The target is a peptidase M14 domain-containing protein from Soboliphyme baturini, possibly just one domain of it.

Its site spans a helical face from Leu144 to Lys163, a strand from Val34 to Phe39, and another helix carrying Ala23, Val24 and Trp27. A 90-residue minibinder lays its second helix on the helical face, pairs its first strand with the target's strand, and reaches Trp27 with its sheet. All structures here are models, and every binding outcome is a prediction drawn from them, not a measurement.

Target sequence: MNRNFPCRFPQFCGGPLQPEVDAVIRWSRSVPFVLSANFHGGSTVANYPFDDTSTGIAQLQPTPDDALFRKLAHTYARAHKDMWISGYRCDVYPNGDMFYNGIVNGASWYTLSGGLQDWSYLNTNDFHLTIEMNCFKYPYASMLHRYWNEHKYSLLLFLDQVKI

Starting binder: SLFDALADEVESFLRRLRSSISSDSLSSSDFRRALEEVLAFFFRLRARYGERGVSMIVGAAREGGEHVVVFMLIIGDDERSRHFFVDLRQ

Structure prediction before any mutation:
């Protein structure tokens, strides 16, 4: 799914659409969404666009709506039990992820071209975030209750932002 | 197969969820309860089938005075995948 969406720098993305990417585009066009989110593991952070750079080198890439994305990302992170706490997440070694206030501009963390949140910003009026829900490698069953409780209010509050 | 079992589980959940929804528009409490049920289901699927087997995307809008939330549940991988929609309105 990643790297397959059309993006700002076609040398890094695109190609024939995968079936699941085509389905996500149809989903995106089925309702005039104002905000949306997808979920990944491997860290604990609210990630906002842009994800790509013209060079492929990690560097801060704000959208023209950076203040709104930061507000939305903060809304999610602050309602979570500990996502909002600045510091290293999931890994304290040289490749550890360090986030401030639980949010990150995707391109400043690592580059990813052809992703959903950049596509959504460029092609729709939808403000899309990528939520990194939890550190990977733990038994899922033993962590189920914890992750659900930690993310429930973040998601409900985030979805309520459309009311205003 | 594992894929078929996952698809059957999603279909069964959605059938039960849709049968519990009495109208096109839900009260605030029923809307919140349904959102929580879908989220809880997603976490259960992740625990049973792993992160690579289950994905979710959720979007929100205001449409015709309604608060609209649509989930897209995606199961499978690059070789075989299937998707399901859950449309909730308040």
């Amino acid at each position: 799914m990643n790297r397959n969406f059309p993006c700002r720098f076609p040398q890094f993305c695109g190609g024939p659409l995968q079936p699941e990417v085509d389905a996500v585009i149809r989903w995106s066009r089925s309702v005039p969404f104002v905000l949306s989110a997808n979920f990944h593991g491997g860290s604990t952070v609210a990630n906002y666009p842009f994800d790509d750079t013209s060079t492929g080198i990690a560097q801060l890439q704000p959208t023209p709506d950076d203040a709104l994305f930061r507000k939305l990302a903060h809304t999610y992170a602050r309602a979570h039990k500990d996502m909002w706490i600045s510091g290293y997440r999931c890994d304290v070694y040289p490749n550890g992820d360090m986030f401030y206030n639980g949010i990150v501009n995707g391109a400043s963390w690592y580059t990813l071209s052809g992703g959903l949140q950049d596509w959504s910003y460029l092609n729709t009026n939808d403000f899309h975030l990528t939520i990194e829900m939890n550190c990977f490698k733990y038994p899922y069953a033993s962590m189920l209750h914890r992750y659900w409780n930690e993310h429930k209010y973040s998601l409900l509050l985030f979805l309520d932002q459309v009311k205003i | 197969s594992l894929f078929d079992a996952l698809a059957d589980e999603v279909e069964s959940f959605l059938r039960r969820l849709r049968s519990s929804i009495s109208s096109d528009s839900l009260s605030s409490s029923d809307f919140r309860r349904a959102l929580e049920e879908v989220l809880a289901f997603f976490f259960r699927l992740r625990a049973r089938y792993g992160e690579r087997g289950v994905s979710m995307i959720v979007g929100a809008a205001r449409e015709g005075g309604e608060h609209v939330v649509v989930f897209m549940l995606i199961i499978g991988d690059d070789e075989r995948s299937r998707h399901f929609f859950v449309d909730l309105r308040q």

A candidate with isoleucine in place of Arg44 is predicted to bind better than the starting design: agree or disagree? Agree. In the binder's second helix, arginine only grazes the target's Leu144, whereas isoleucine rests against Leu144, His145 and Trp148. A branched hydrocarbon probably suits this largely nonpolar patch better than a flexible, charged chain. This becomes the working design.

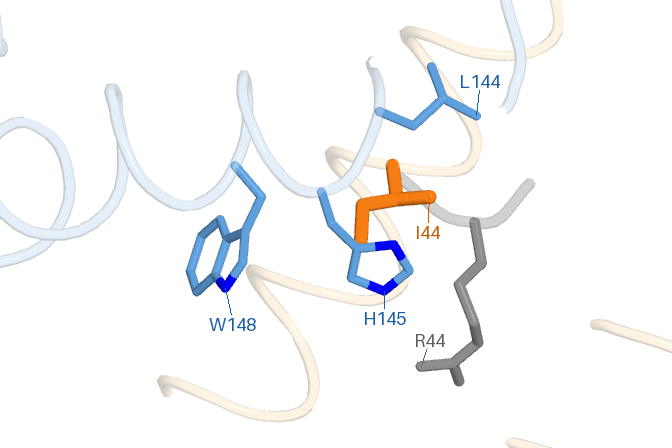
Isoleucine in place of Arg44 near target Leu144, His145 and Trp148, with the old side chain gray, the new orange and target residues blue. Here and below, any dashes link polar atoms that lie close in one sampled model; only those that persist from model to model count as bonds in the text.

Do phenylalanine in place of Leu39 and methionine in place of Ile44 bring a predicted gain in affinity? No, they reduce it. On the second helix, the new ring keeps leucine's contacts with target Trp148, Leu155 and Leu159 and adds the target's Phe39. Methionine, however, holds only Leu144, giving up His145 and Trp148. That loss may matter, but the two effects cannot be separated.

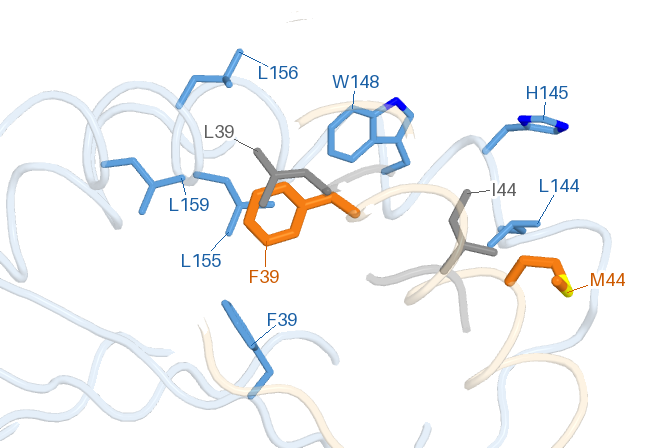
Phenylalanine in place of Leu39 and methionine in place of Ile44, with target Phe39, Leu144, Trp148 and Leu155.

What is the modeled consequence of glutamine in place of Ile44? Reduced binding. Glutamine makes no lasting contact with the target, leaving the patch of Leu144, His145 and Trp148. This single mutation supports the inference that the position needs nonpolar packing, and isoleucine stays.

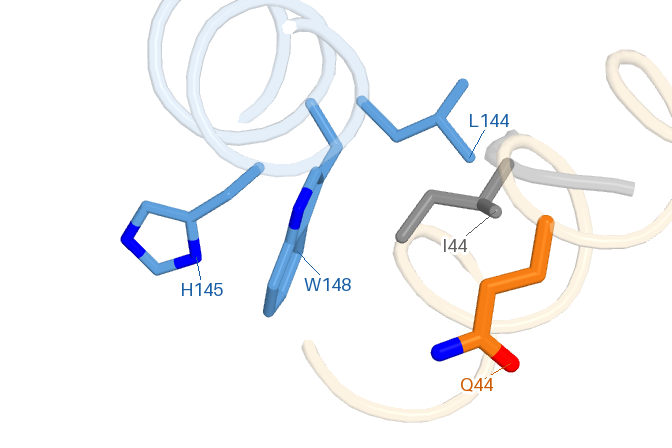
Glutamine in place of Ile44, with target Leu144, His145 and Trp148.

With isoleucine in place of both Met56 and Ala60, does predicted binding drop? Yes, it drops. Both lie in the binder's first strand. Position 56 still touches target Phe39, while position 60 keeps its backbone hydrogen bonds to target Val34 and Leu35 and adds contact with Leu159. Some packing from the binder's helix is lost, but the contacts give no clear explanation.

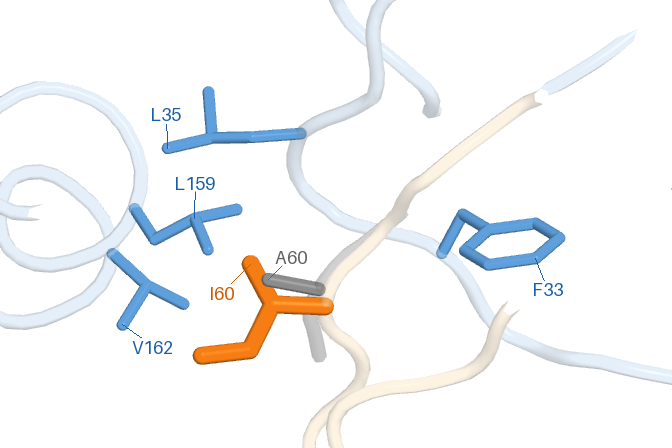
Isoleucine in place of Ala60, with target Phe33, Leu35, Leu159 and Val162.

Glutamine in place of Arg32 with serine in place of Glu36 improves predicted binding: agree or disagree? Disagree; it comes out worse. On the second helix, glutamine touches target Leu156 as arginine does. Serine remains beside target Lys152 but loses glutamate's salt bridge to it and its contact with Leu156. The missing charge pair is a plausible cause, though untested alone.

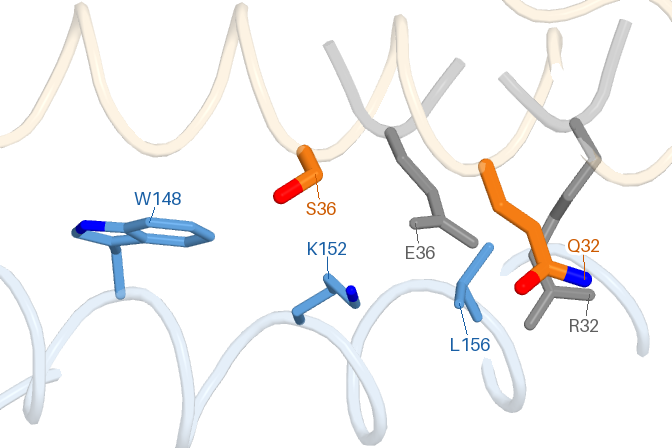
Glutamine in place of Arg32 and serine in place of Glu36, with target Trp148, Lys152 and Leu156.

Is proline in place of Ile74 expected to raise affinity? No, it lowers it. Isoleucine, in the binder's second strand, leans on target Glu20, while proline has no steady partner. Proline also lacks a backbone NH and may distort the sheet, which would fit binder His67 losing its hydrogen bond to the target's Leu159 backbone.

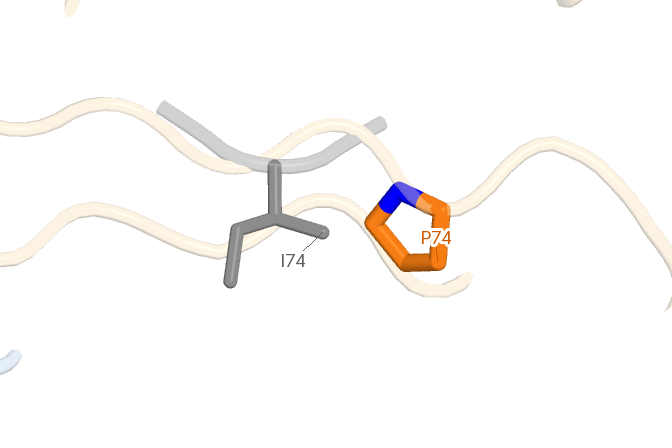
Proline in place of Ile74, with the old binder laid onto the new pose and no target residue near enough to draw.

How is binding expected to respond to tyrosine in place of Arg46 and proline in place of Ile57? It weakens. At helix position 46, a hydrogen bond to the target's Phe39 backbone gives way to one with Gly41, and tyrosine lies against Met133 and Pro139. In the first strand, proline keeps target Trp27 but loses Val24, and may strain the backbone. Either mutation could be responsible.

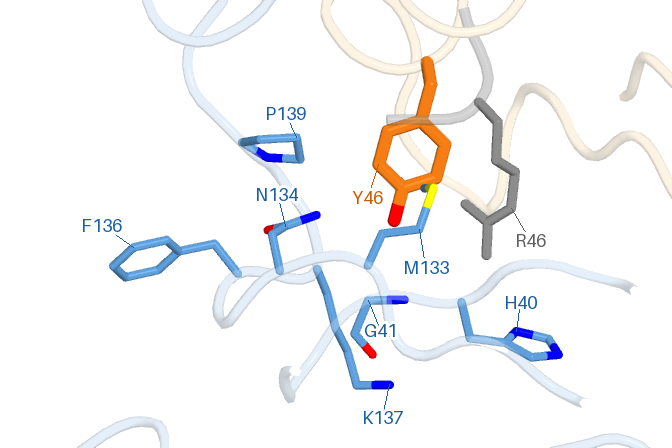
Tyrosine in place of Arg46, with target His40, Gly41, Met133 and Pro139.

Does modeled binding fall with tryptophan in place of Leu39 and phenylalanine in place of Ser55? Yes, steeply. Tryptophan gains target Phe39, Met133 and His151 but loses Leu159, while phenylalanine, in the first strand, settles against target Met1. Binder Glu36 also loses its salt bridge to Lys152. The large indole may displace the helix, although the pairing leaves the cause uncertain.

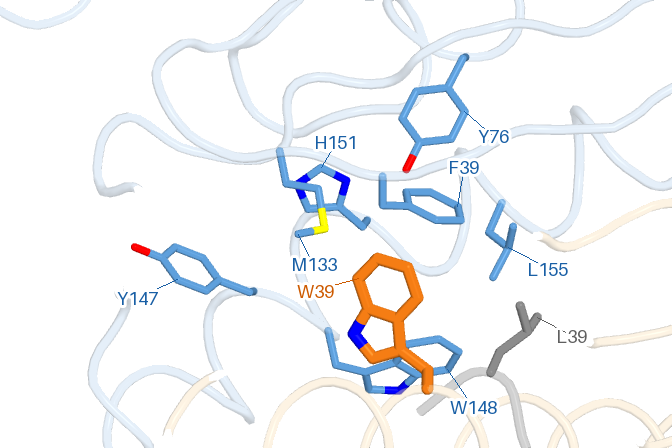
Tryptophan in place of Leu39, with target Phe39, Met133, Trp148, His151 and Leu155.

Lysine in place of Leu39 makes a better predicted binder: agree or disagree? Disagree; it is far worse. Lysine keeps target Trp148 and Leu155, loses Leu159 and forms a hydrogen bond to Tyr76. One such bond probably cannot repay the cost of placing a charge among hydrophobic side chains.

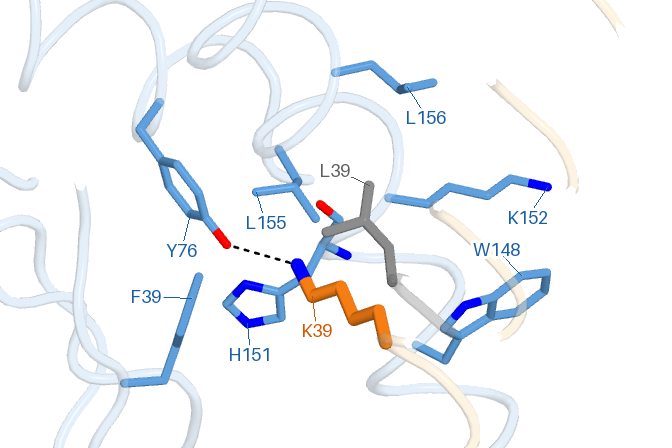
Lysine in place of Leu39, with target Phe39, Tyr76, Trp148 and Leu155.

Does leucine in place of Glu63 gain any computed affinity? No, it is essentially unchanged. Either side chain, in the binder's first strand, touches only target Pro32, so extra hydrophobicity seems to find nothing more to cover. The working design keeps glutamate.

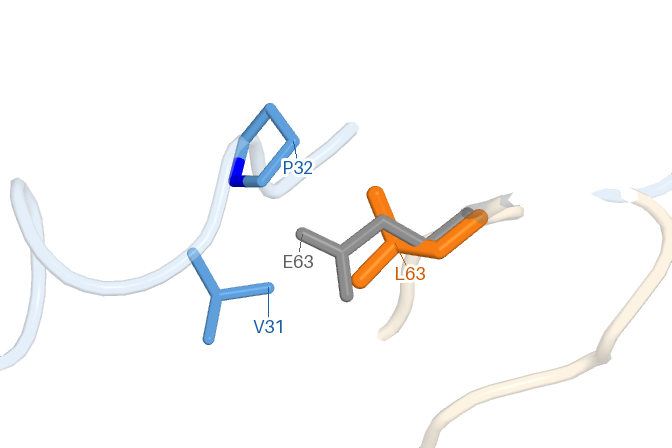
Leucine in place of Glu63, with target Val31 and Pro32.

What does alanine in place of both Leu39 and Arg48 do to predicted binding? It leaves it about the same. On the second helix, Ala39 keeps target Trp148 but no longer reaches Leu155 or Leu159, and Ala48 still touches Leu144. Unless the mutations offset each other, neither long side chain appears essential. Neither mutation is adopted.

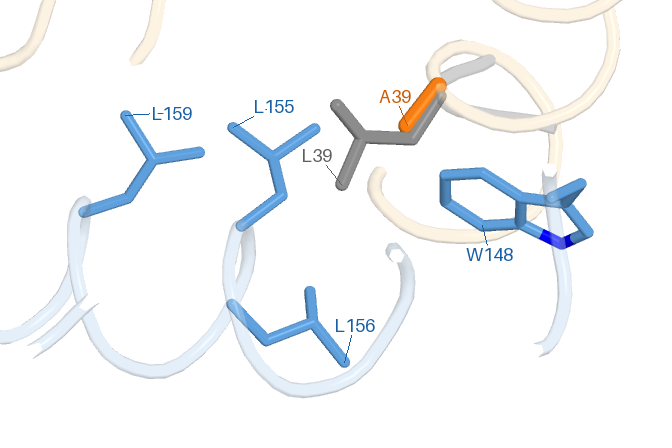
Alanine in place of Leu39, with target Trp148, Leu155, Leu156 and Leu159.

With glutamine in place of Arg46 and aspartate in place of Val70, does predicted binding drop? No, it climbs. Glutamine preserves the hydrogen bond to the target's Phe39 backbone without a positive charge, though it loses Met133. In the second strand, aspartate trades valine's packing on target Trp27 for a hydrogen bond, presumably to the indole NH, and still touches Phe33. The gain belongs to the pair, and both join the working design.

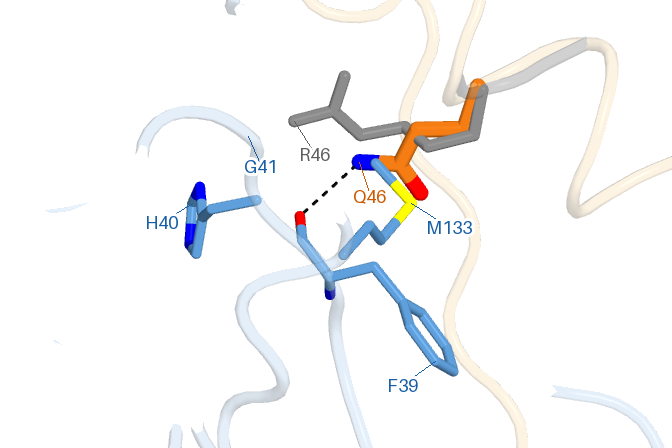
Glutamine in place of Arg46, with target Phe39, His40, Gly41 and Met133.

Arginine in place of Asp77 is expected to beat the working design: agree or disagree? Disagree; they are about equal. Reversing this binder loop's charge near target Glu20 could in principle create an attraction, but both side chains merely brush it and no salt bridge forms. Aspartate stays.

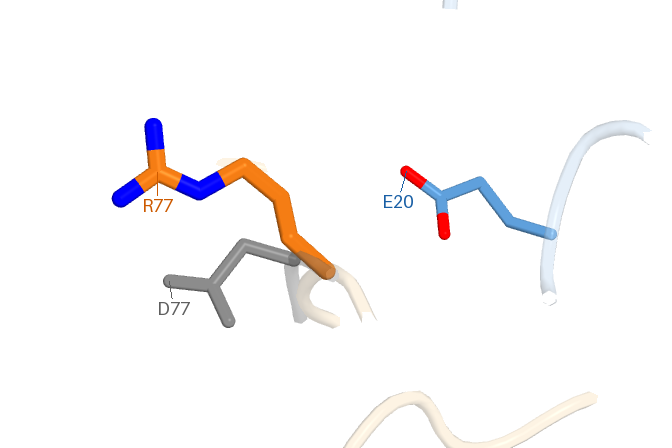
Arginine in place of Asp77, with target Glu20.

Do isoleucine in place of Met56 and proline in place of Ala60 increase modeled affinity? No, it falls sharply. Isoleucine largely loses methionine's hold on target Phe39. Proline keeps the backbone hydrogen bond to target Val34 but loses the one to Leu35, as expected without an NH. Damaged strand pairing is a likely contributor, but the mutation at 56 appears in both weakened candidates that alter position 60 and may share the blame.

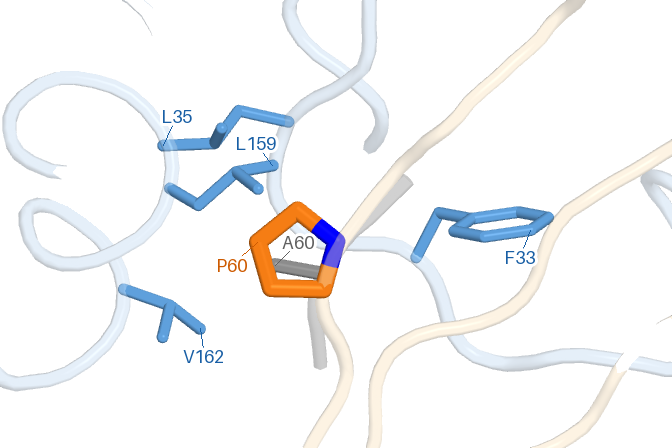
Proline in place of Ala60, with target Phe33, Leu35, Leu159 and Val162.

What follows for predicted binding from glutamine in place of His83? No real change. Both residues, in the binder's third strand, rest on target Ala23, a small contact that apparently needs no ring. Histidine is retained.

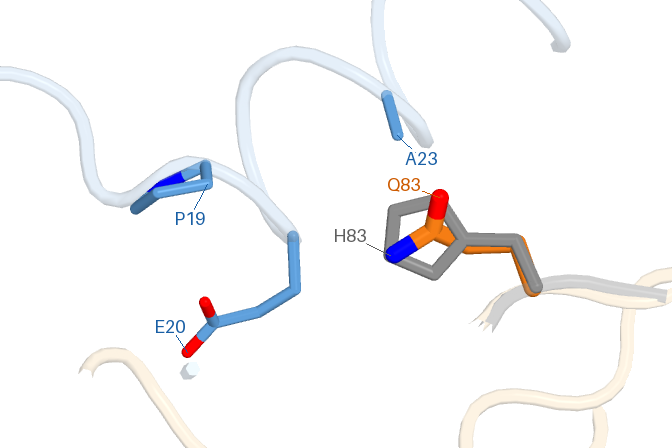
Glutamine in place of His83, with target Pro19, Glu20 and Ala23.

Is binding predicted to decline with glutamine in place of Ile74 and arginine in place of Asp77? No, it holds steady. In the current working design Ile74 only skims target Met1, Glu20 and Val24. Glutamine lies against Glu20, and arginine again hardly reaches it. The tolerance of glutamine suggests that proline's trouble at 74 concerns the backbone. Neither mutation is kept.

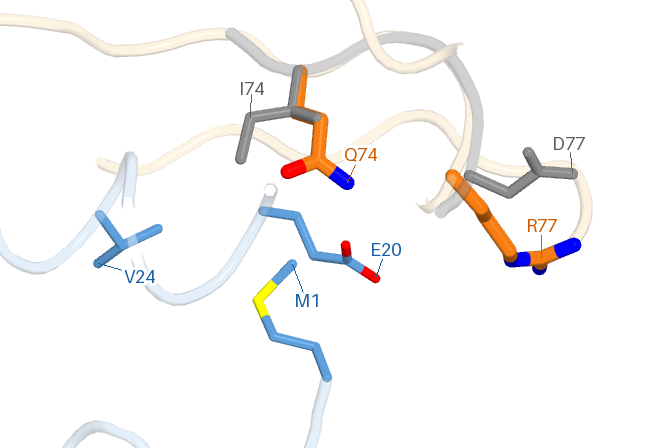
Glutamine in place of Ile74 and arginine in place of Asp77, with target Met1, Glu20 and Val24.

Serine in place of Leu39 with tyrosine in place of Asp78 strengthens predicted binding: agree or disagree? Disagree; it stays about level. Like alanine, serine keeps only target Trp148. In the binder's loop, tyrosine gives up aspartate's contact with target Gln18 and finds no other. Position 39 seems to accept shrinking more readily than bulk or charge. The working design is unchanged.

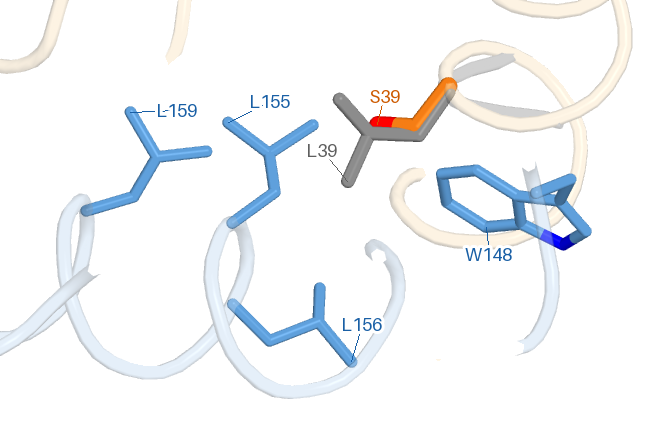
Serine in place of Leu39, with target Trp148, Leu155, Leu156 and Leu159.

Is aspartate in place of Glu51 a predicted gain in affinity? No, it is a large loss. In the loop after the second helix, glutamate lies against target Lys137 and Tyr138. The shorter aspartate loses Tyr138 and hydrogen-bonds to the backbones of Gly41 and Lys137. Meanwhile binder Glu36 loses its salt bridge, and binder Leu39 and Phe43 shed contacts, suggesting that the new bonds come with a less favorable seating of the helix.

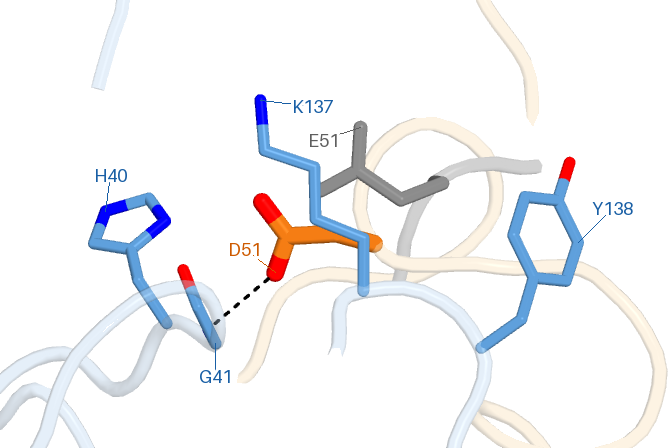
Aspartate in place of Glu51, with target His40, Gly41, Lys137 and Tyr138.

The best design overall has isoleucine in place of Arg44, glutamine in place of Arg46 and aspartate in place of Val70. Its modeled interface is confident, and it is predicted to bind far better than the start.

Final binder: SLFDALADEVESFLRRLRSSISSDSLSSSDFRRALEEVLAFFFILQARYGERGVSMIVGAAREGGEHVVDFMLIIGDDERSRHFFVDLRQ

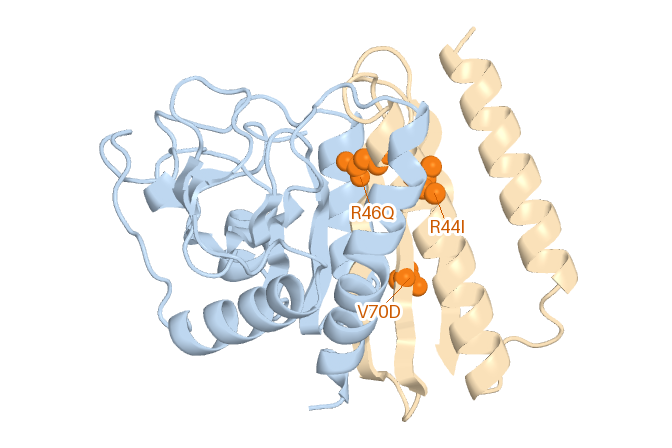
The final complex, with the target pale blue, the binder pale orange and side chains that differ from the start as orange spheres.

What, then, does this target want? On the binder's helix, the predictions favor isoleucine at 44 against target Leu144, His145 and Trp148, beside Phe43, which packs widely but is never varied. They favor leucine or a small residue at 39, and keeping Glu36 opposite target Lys152 and Glu51 in the following loop. In the sheet, they favor Met56 and Ala60, with binder positions 58 and 60 free to pair with the target's strand. Gln46 and Asp70 are favored together, hydrogen-bonding to the target's Phe39 backbone and Trp27.

The predictions argue against lysine at 39, glutamine at 44, aspartate at 51 and proline at 74. Aromatic rings at 39 and prolines at 57 or 60 also look risky, though each is seen only alongside another mutation. The substitutions tried at the peripheral positions 63, 77, 78 and 83 make little predicted difference.